Biochemist: A phenylalanine stands among aliphatic side chains on a helical stretch of our target, a PH_14 domain-containing protein from Spirurina. The binder has 85 residues.

The target sequence is MAKEYQFSWKPNIPDALLKGYEFDKYDDESICLECGTFLRVDEYGFFLYWTSEERKDTSVLDLILVWEARRGTFPKDGRVMFELEQHGPRETIEDRTIWLTYGPDLVSVSNYYLVAEDIEVAKIWRNGLNEILRTSKMRHISYTTSLMKKFVSVSQLFKFND

The binder starts as SLSPEERKALVELAAELSHNLIVDFFKEHDPNYKPLSKKAQKILRRIFRRIYDERDQSKIMKAIEKLVEEFMKNGLTDETVEAAN

A model of the two together, with the target as the first chain:
């Protein structure tokens, strides 16, 4: 029987983020909405993973690069806005959107916008992500410990896609 | 279950992430760090691909732990990467 690698320490990550959710995703360069994007956070809160029906690839964002998760705004591209209006009420778009800002420094900032089908999902995810960001002290206890925990999270990609 | 193509893609992704994690760690924390040669970079990615081709998470983590311990002791260099091959 295979032996699992274990740590004595583990943060509290909300179940909703661990289980994942299917968002519609776009960024500042998008001319169309990427539907069916399944996102989840790993059990240690290091990575945001996602897959999409279209690309059938797994993508990863290191949460250390994320500055904050905010209430959304309207997309600048009219084609993206048109698609969002077909998927739900215009009046709830901002409240159903999670606006992630990320980057290596304050000059090189990029954005992802994750649109949920209802406001409550967006609230849970925004609050959960911001709590992870606020408790980033766990990432600074030991650089070696943090590195090994990141490797555990990478090894779990195969569970995420099985 | 994953198709062979899907599994191969995940192994490639895991290897790339792991390569970047360990290189970024040494770049940040080793004042004597020197960039790996092109050859050593290829060897390191191959080592991680081999590790992630294993299906047993416990075996994966043991292999990574051993690799990290070796690099922590002797540095992340062309020589130590080649020795780990």
């Amino acid at each position: 029987m295979a032996k699992e690698y274990q740590f004595s320490w583990k943060p509290n990550i909300p179940d909703a983020l661990l289980k994942g959710y299917e968002f519609d995703k776009y960024d500042d360069e998008s001319i169309c909405l990427e539907c069916g994007t399944f996102l989840r956070v790993d059990e240690y809160g290091f990575f945001l993973y996602w897959t999409s029906e279209e690309r059938k690839d797994t993508s990863v964002l290191d949460l250390i690069l994320v500055w904050e998760a905010r209430r959304g705004t309207f997309p600048k591209d009219g084609r993206v806005m048109f698609e969002l209006e077909q998927h739900g009420p215009r009046e709830t778009i901002e409240d159903r959107t999670i606006w992630l800002t990320y980057g290596p420094d304050l000059v090189s900032v990029s954005n992802y916008y994750l649109v949920a089908e209802d406001i409550e999902v967006a609230k849970i995810w925004r609050n959960g992500l911001n709590e992870i960001l606020r408790t980033s002290k766990m990432r600074h206890i030991s650089y070696t410990t943090s590195l090994m925990k990141k490797f555990v999270s990478v090894s779990q990609l195969f569970k995420f896609n099985d | 279950s994953l198709s062979p193509e899907e599994r191969k893609a995940l192994v490639e992704l895991a290897a790339e992430l792991s390569h970047n994690l360990i290189v970024d760690f040494f770049k940040e924390h080793d004042p004597n760090y020197k960039p790996l040669s092109k050859k050593a970079q290829k060897i390191l990615r191959r080592i991680f691909r081999r590790i992630y081709d294993e299906r047993d998470q416990s075996k994966i983590m043991k292999a990574i732990e051993k690799l990290v311990e070796e690099f922590m002791k002797n540095g992340l260099t062309d020589e130590t990467v080649e020795a780990a091959n």

Structural biologist: Every structure and binding effect here is computed, with nothing measured.

Biochemist: Binder D56 lies in a loop, with no reliably modelled contacts. Would ordering D to I at position 56 give me a better binder?

Structural biologist: No, a worse one is predicted. Neither version docks convincingly, so contacts cannot explain it.

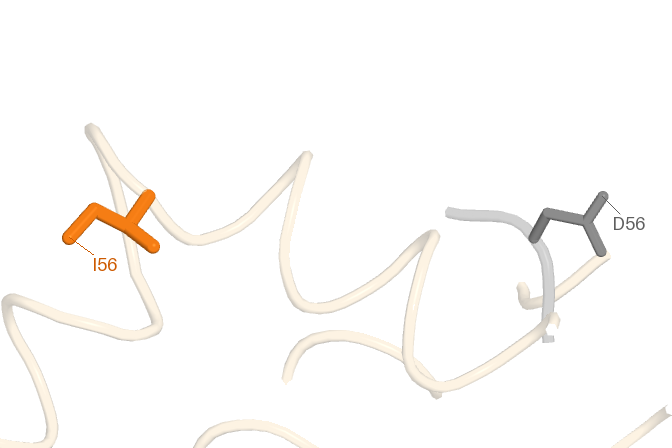
D to I at position 56, with no target residue near enough to draw; close-ups show old side chains gray, new ones orange and target residues blue. Each close-up shows one of several predicted models, with close polar atoms joined by dashes; some don't hold up in repeat predictions, and the text doesn't count them.

Biochemist: V11, in the binder's first helix, has no dependable partner either. How does V to L at position 11 alter the interaction?

Structural biologist: It is predicted to stay about the same, and the placement remains uncertain. We keep the starting design.

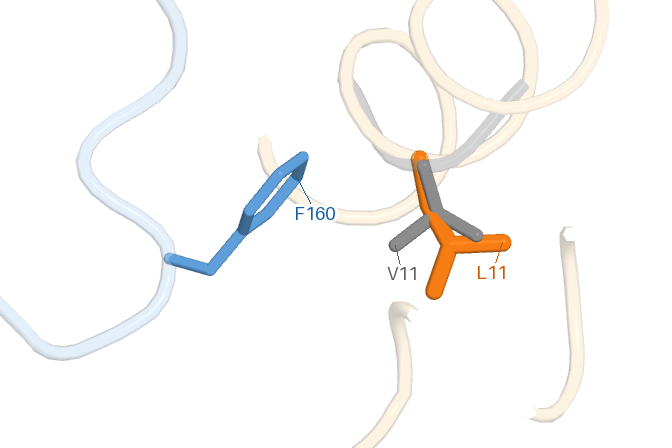
V to L at position 11, with target F160.

Biochemist: L21 shares that helix and that uncertainty. Does L to V at position 21 reduce affinity?

Structural biologist: No, it raises predicted affinity, making this the best design so far. A credible pose appears, with V21 against target K150 and F151. The shorter side chain may let the helices approach more closely.

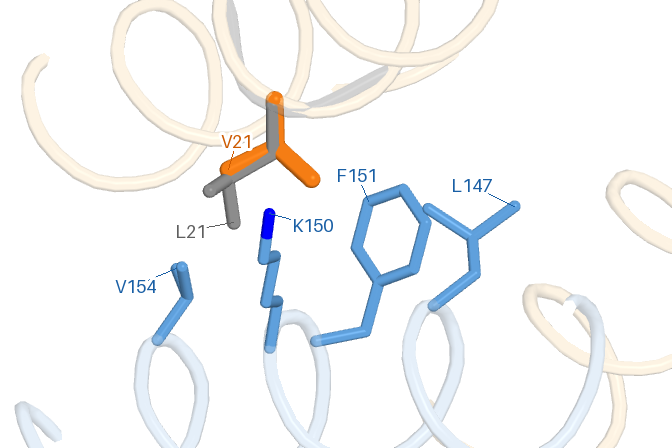
L to V at position 21, with target L147, K150, F151 and V154.

Biochemist: In that pose V11 touches target F158. What would you anticipate from V to I at position 11?

Structural biologist: Essentially no change in predicted binding. Isoleucine meets the same ring, and its extra carbon apparently adds little. Valine stays.

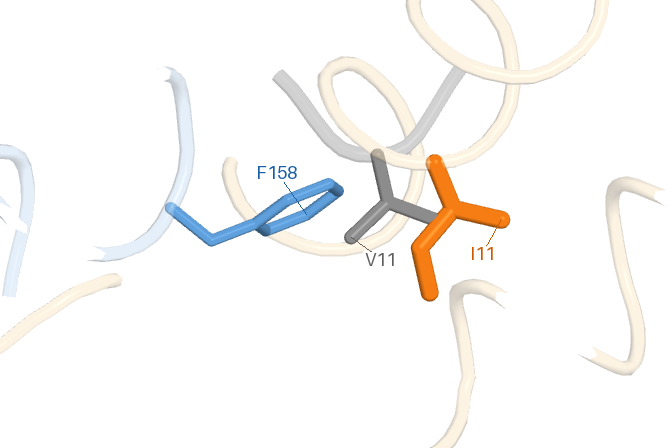
V to I at position 11, with target F158.

Biochemist: A14, a turn along, also touches target F158. Would A to K at position 14 make a better binder?

Structural biologist: Yes, by prediction, and we keep it. Lysine lies against target V154 and L157 and hydrogen-bonds to the backbone of S155. Binder Y52 gains target S155 and, like V11, leaves F158, while binder L13 loses target L157. Lysine probably suits this spot because its long hydrocarbon stem can pack while its amine reaches a polar partner.

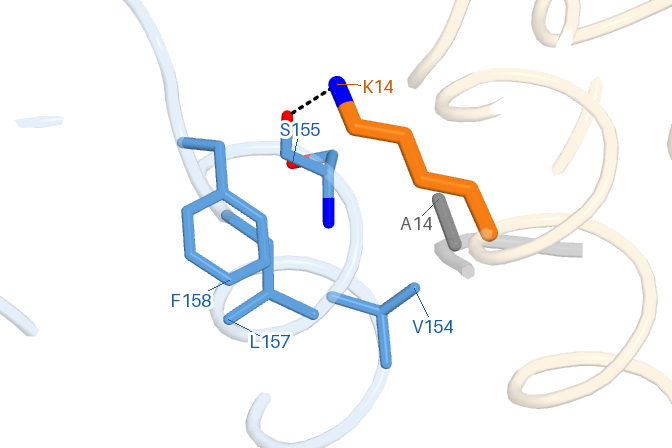
A to K at position 14, with target V154, S155, L157 and F158.

Biochemist: Y52, in the second helix, now rests on target S155. What does Y to F at position 52 do to the interaction?

Structural biologist: The modelled interaction is about unaltered. Phenylalanine keeps the contact, suggesting the hydroxyl is dispensable. We stay with tyrosine.

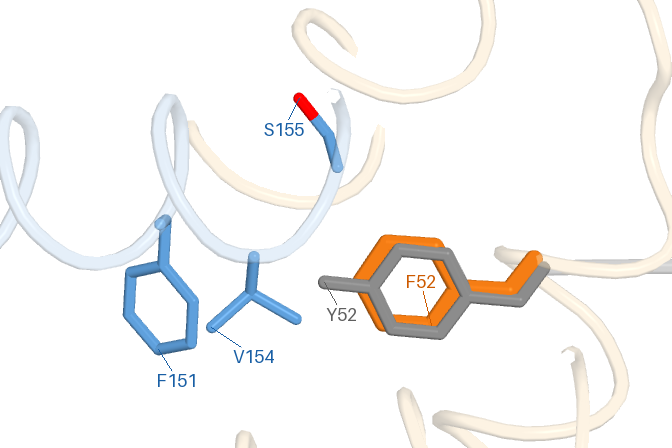
Y to F at position 52, with target F151, V154 and S155.

Biochemist: In the first helix, L13 grazes target F158, and F25 lies against target Y143 and L147. Does combining L to E at position 13 with F to Y at position 25 reduce affinity?

Structural biologist: No, predicted affinity rises, and both mutations carry forward. E13 meets target L157, Y25 keeps the same partners, and binder L10 loses target F158. This candidate alone cannot tell us which mutation helps.

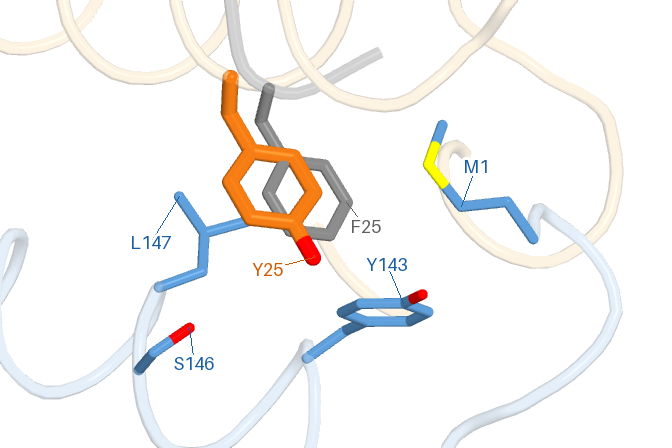
F to Y at position 25, with target M1, Y143, S146 and L147.

Biochemist: F48, in the second helix, contacts target F151. What do you expect from F to W at position 48?

Structural biologist: Much the same computed binding. Tryptophan also meets F151, so the larger ring seems tolerated without benefit. F48 remains.

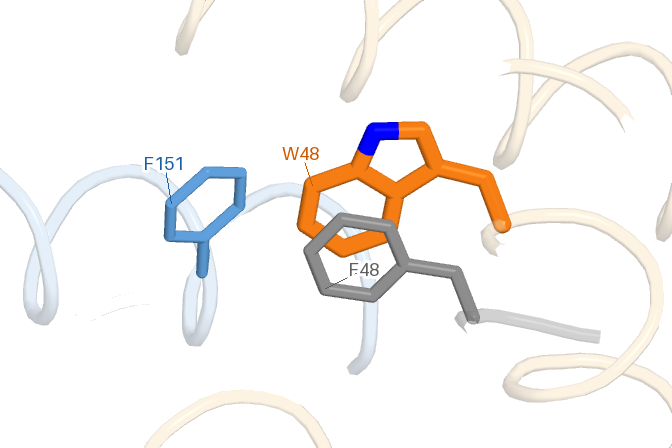
F to W at position 48, with target F151.

Biochemist: Y25 sits against target Y143 and L147. Would Y to F at position 25, keeping E13, give a better binder?

Structural biologist: No, the prediction is worse, so tyrosine stays. The ring's partners are unchanged, though binder L10 regains target F158 and binder E69 loses target Y5. This isolates the hydroxyl as useful. It might suit a partly exposed edge, but no hydrogen bond appears to explain it.

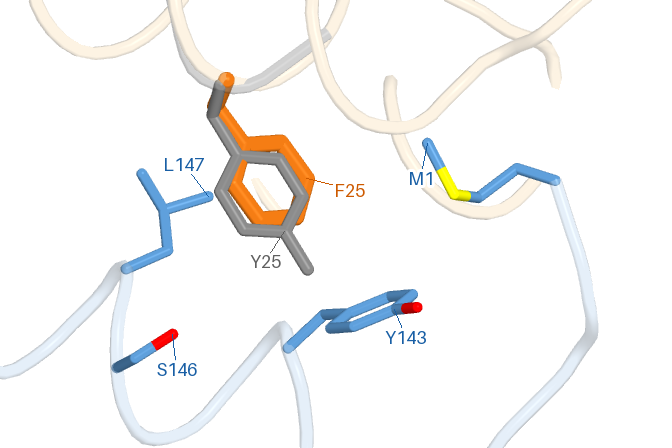
Y to F at position 25, with target M1, Y143, S146 and L147.

Biochemist: V68, in the third helix, touches target L147, M148 and F151. How does V to I at position 68 affect the interaction?

Structural biologist: It is enhanced in the prediction, giving a new best design so far. Isoleucine keeps those partners, and binder K14 now also packs against target S155. The extra carbon probably fills this hydrophobic patch more snugly.

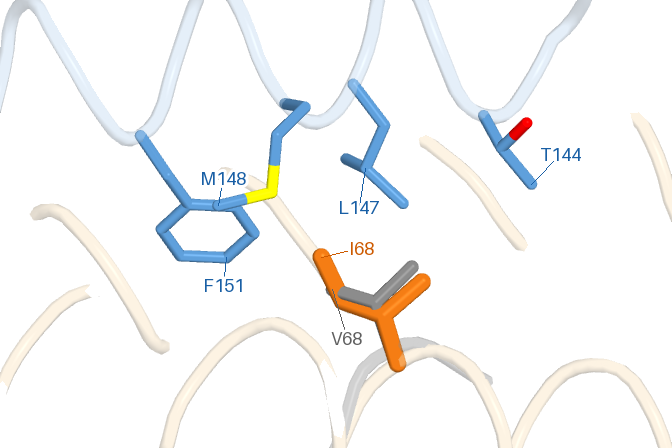
V to I at position 68, with target T144, L147, M148 and F151.

Biochemist: S18, in the first helix, lies against target F151. Does S to A at position 18 reduce affinity?

Structural biologist: Yes, predicted affinity falls, so serine stays. Alanine still touches F151 and binder Y52 gains target V154, but target S155 loses its packing with binder K14 and its hydrogen bond with binder Q57. Serine may help hold that polar neighborhood in place.

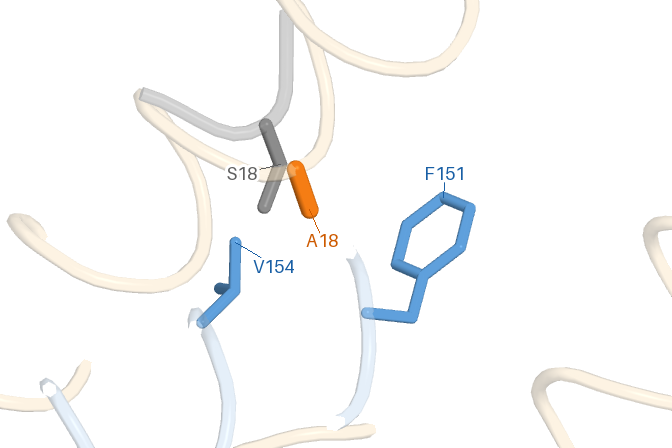
S to A at position 18, with target F151 and V154.

Biochemist: M72, in the third helix, contacts target T144, while A84, in the fourth, has no lasting partner. What would you anticipate from M to W at position 72 with A to L at position 84?

Structural biologist: A predicted decline, so neither is kept. W72 only brushes target Y143 and T144, and L84 stays out of the interface. Binder I64 loses target M148, and K14 its packing against target S155. The pair alone cannot assign blame.

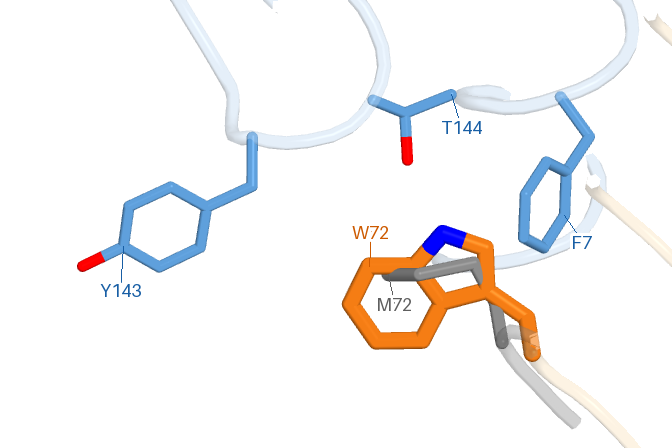
M to W at position 72, with target F7, Y143 and T144.

Biochemist: Back to S18, beside target F151. Would ordering S to F at position 18 get me a better binder?

Structural biologist: No, a far worse one is predicted, and it is dropped. The ring reaches target F151 and V154, binder K14 and L17 gain target F158, and binder I22 gains target L147. However, binder E13 loses target L157, and K14 loses both its packing and its hydrogen bond at target S155. The bulk probably wedges the helix out of position, and the new hydrophobic contacts do not compensate.

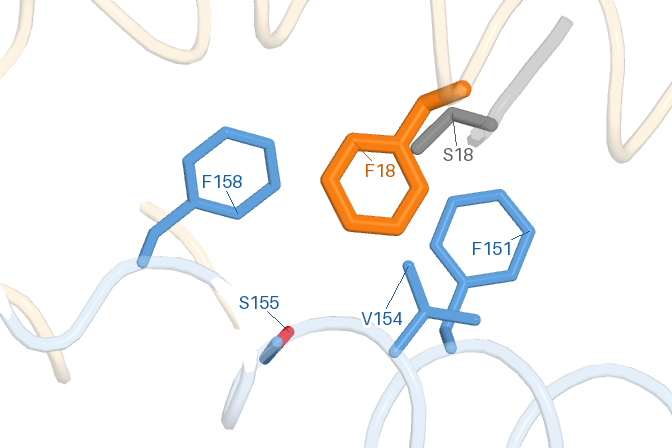
S to F at position 18, with target F151, V154, S155 and F158.

Biochemist: I60, in the third helix, makes no consistent target contact, while M72 touches target T144. How does I to G at position 60 with M to W at position 72 alter the interaction?

Structural biologist: The predicted interaction is greatly diminished, with no trustworthy pose left, so both are dropped. Glycine can destabilize a helix, but its share cannot be separated from tryptophan's here.

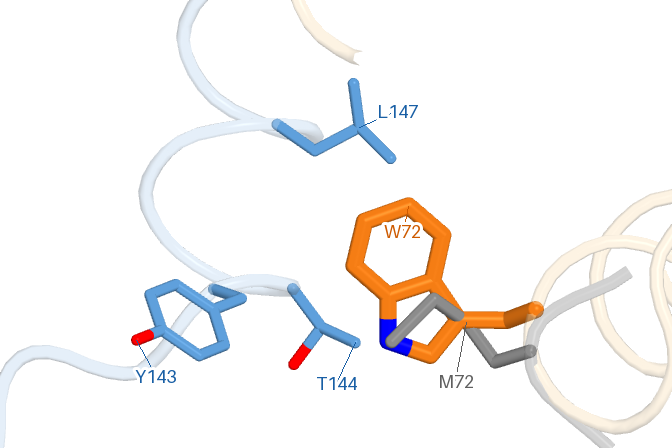
M to W at position 72, with target Y143, T144 and L147.

Biochemist: Does M to W at position 72 alone, replacing the methionine against target T144, reduce affinity?

Structural biologist: Yes, predicted affinity drops sharply, and methionine stays. The pose shifts, W72 merely skims target L147 and K150, and binder K14 stops packing against target S155. The rigid ring seems to fit poorly where a flexible chain can settle, consistent with every candidate carrying it. The contacts don't explain the milder decline alongside L84.

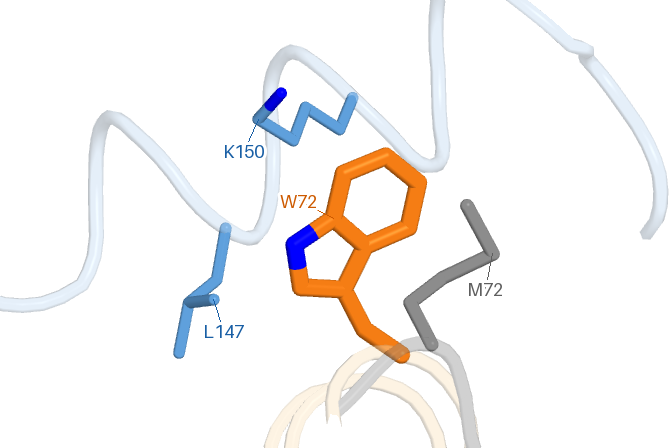
M to W at position 72, with target L147 and K150.

Biochemist: Which design comes out best overall?

Structural biologist: The one carrying E13, K14, V21, Y25 and I68. It is predicted to bind far better than the start, with a confidently modelled interface.

Its sequence is SLSPEERKALVEEKAELSHNVIVDYFKEHDPNYKPLSKKAQKILRRIFRRIYDERDQSKIMKAIEKLIEEFMKNGLTDETVEAAN

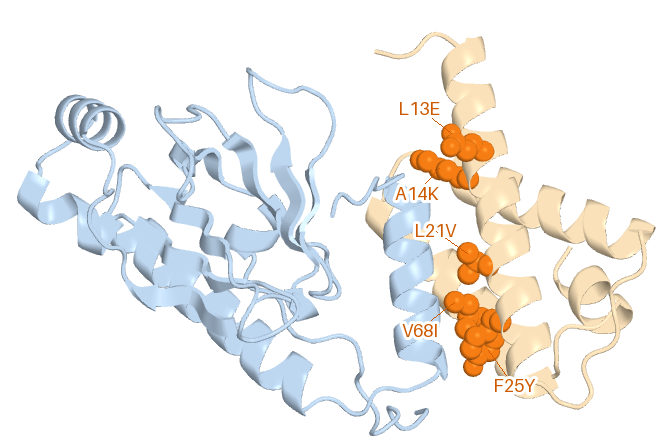
The final complex, with the target pale blue, the binder pale orange and side chains that differ from the start as orange spheres.

Biochemist: So what does this target want from a binder?

Structural biologist: The predictions favor close packing around target F151, supplied by binder S18, V21, I22, F48, M61, I64 and I68. They prefer a small polar residue at 18, compact valine at 21 and isoleucine at 68, while either tested aromatic serves at 48 and 52.

Toward one end, they favor lysine at binder position 14, which joins Q57 in hydrogen-bonding to target S155, with E13 and L17 against target L157 and V154, respectively. Toward the other, they favor tyrosine at 25 against target Y143 and L147, and methionine at 72 against target T144. Binder E65 also hydrogen-bonds to target Y44, though its worth is untested.

Above all, the predictions argue against bulky rings at binder positions 18 and 72, and against removing the hydroxyls at 18 and 25.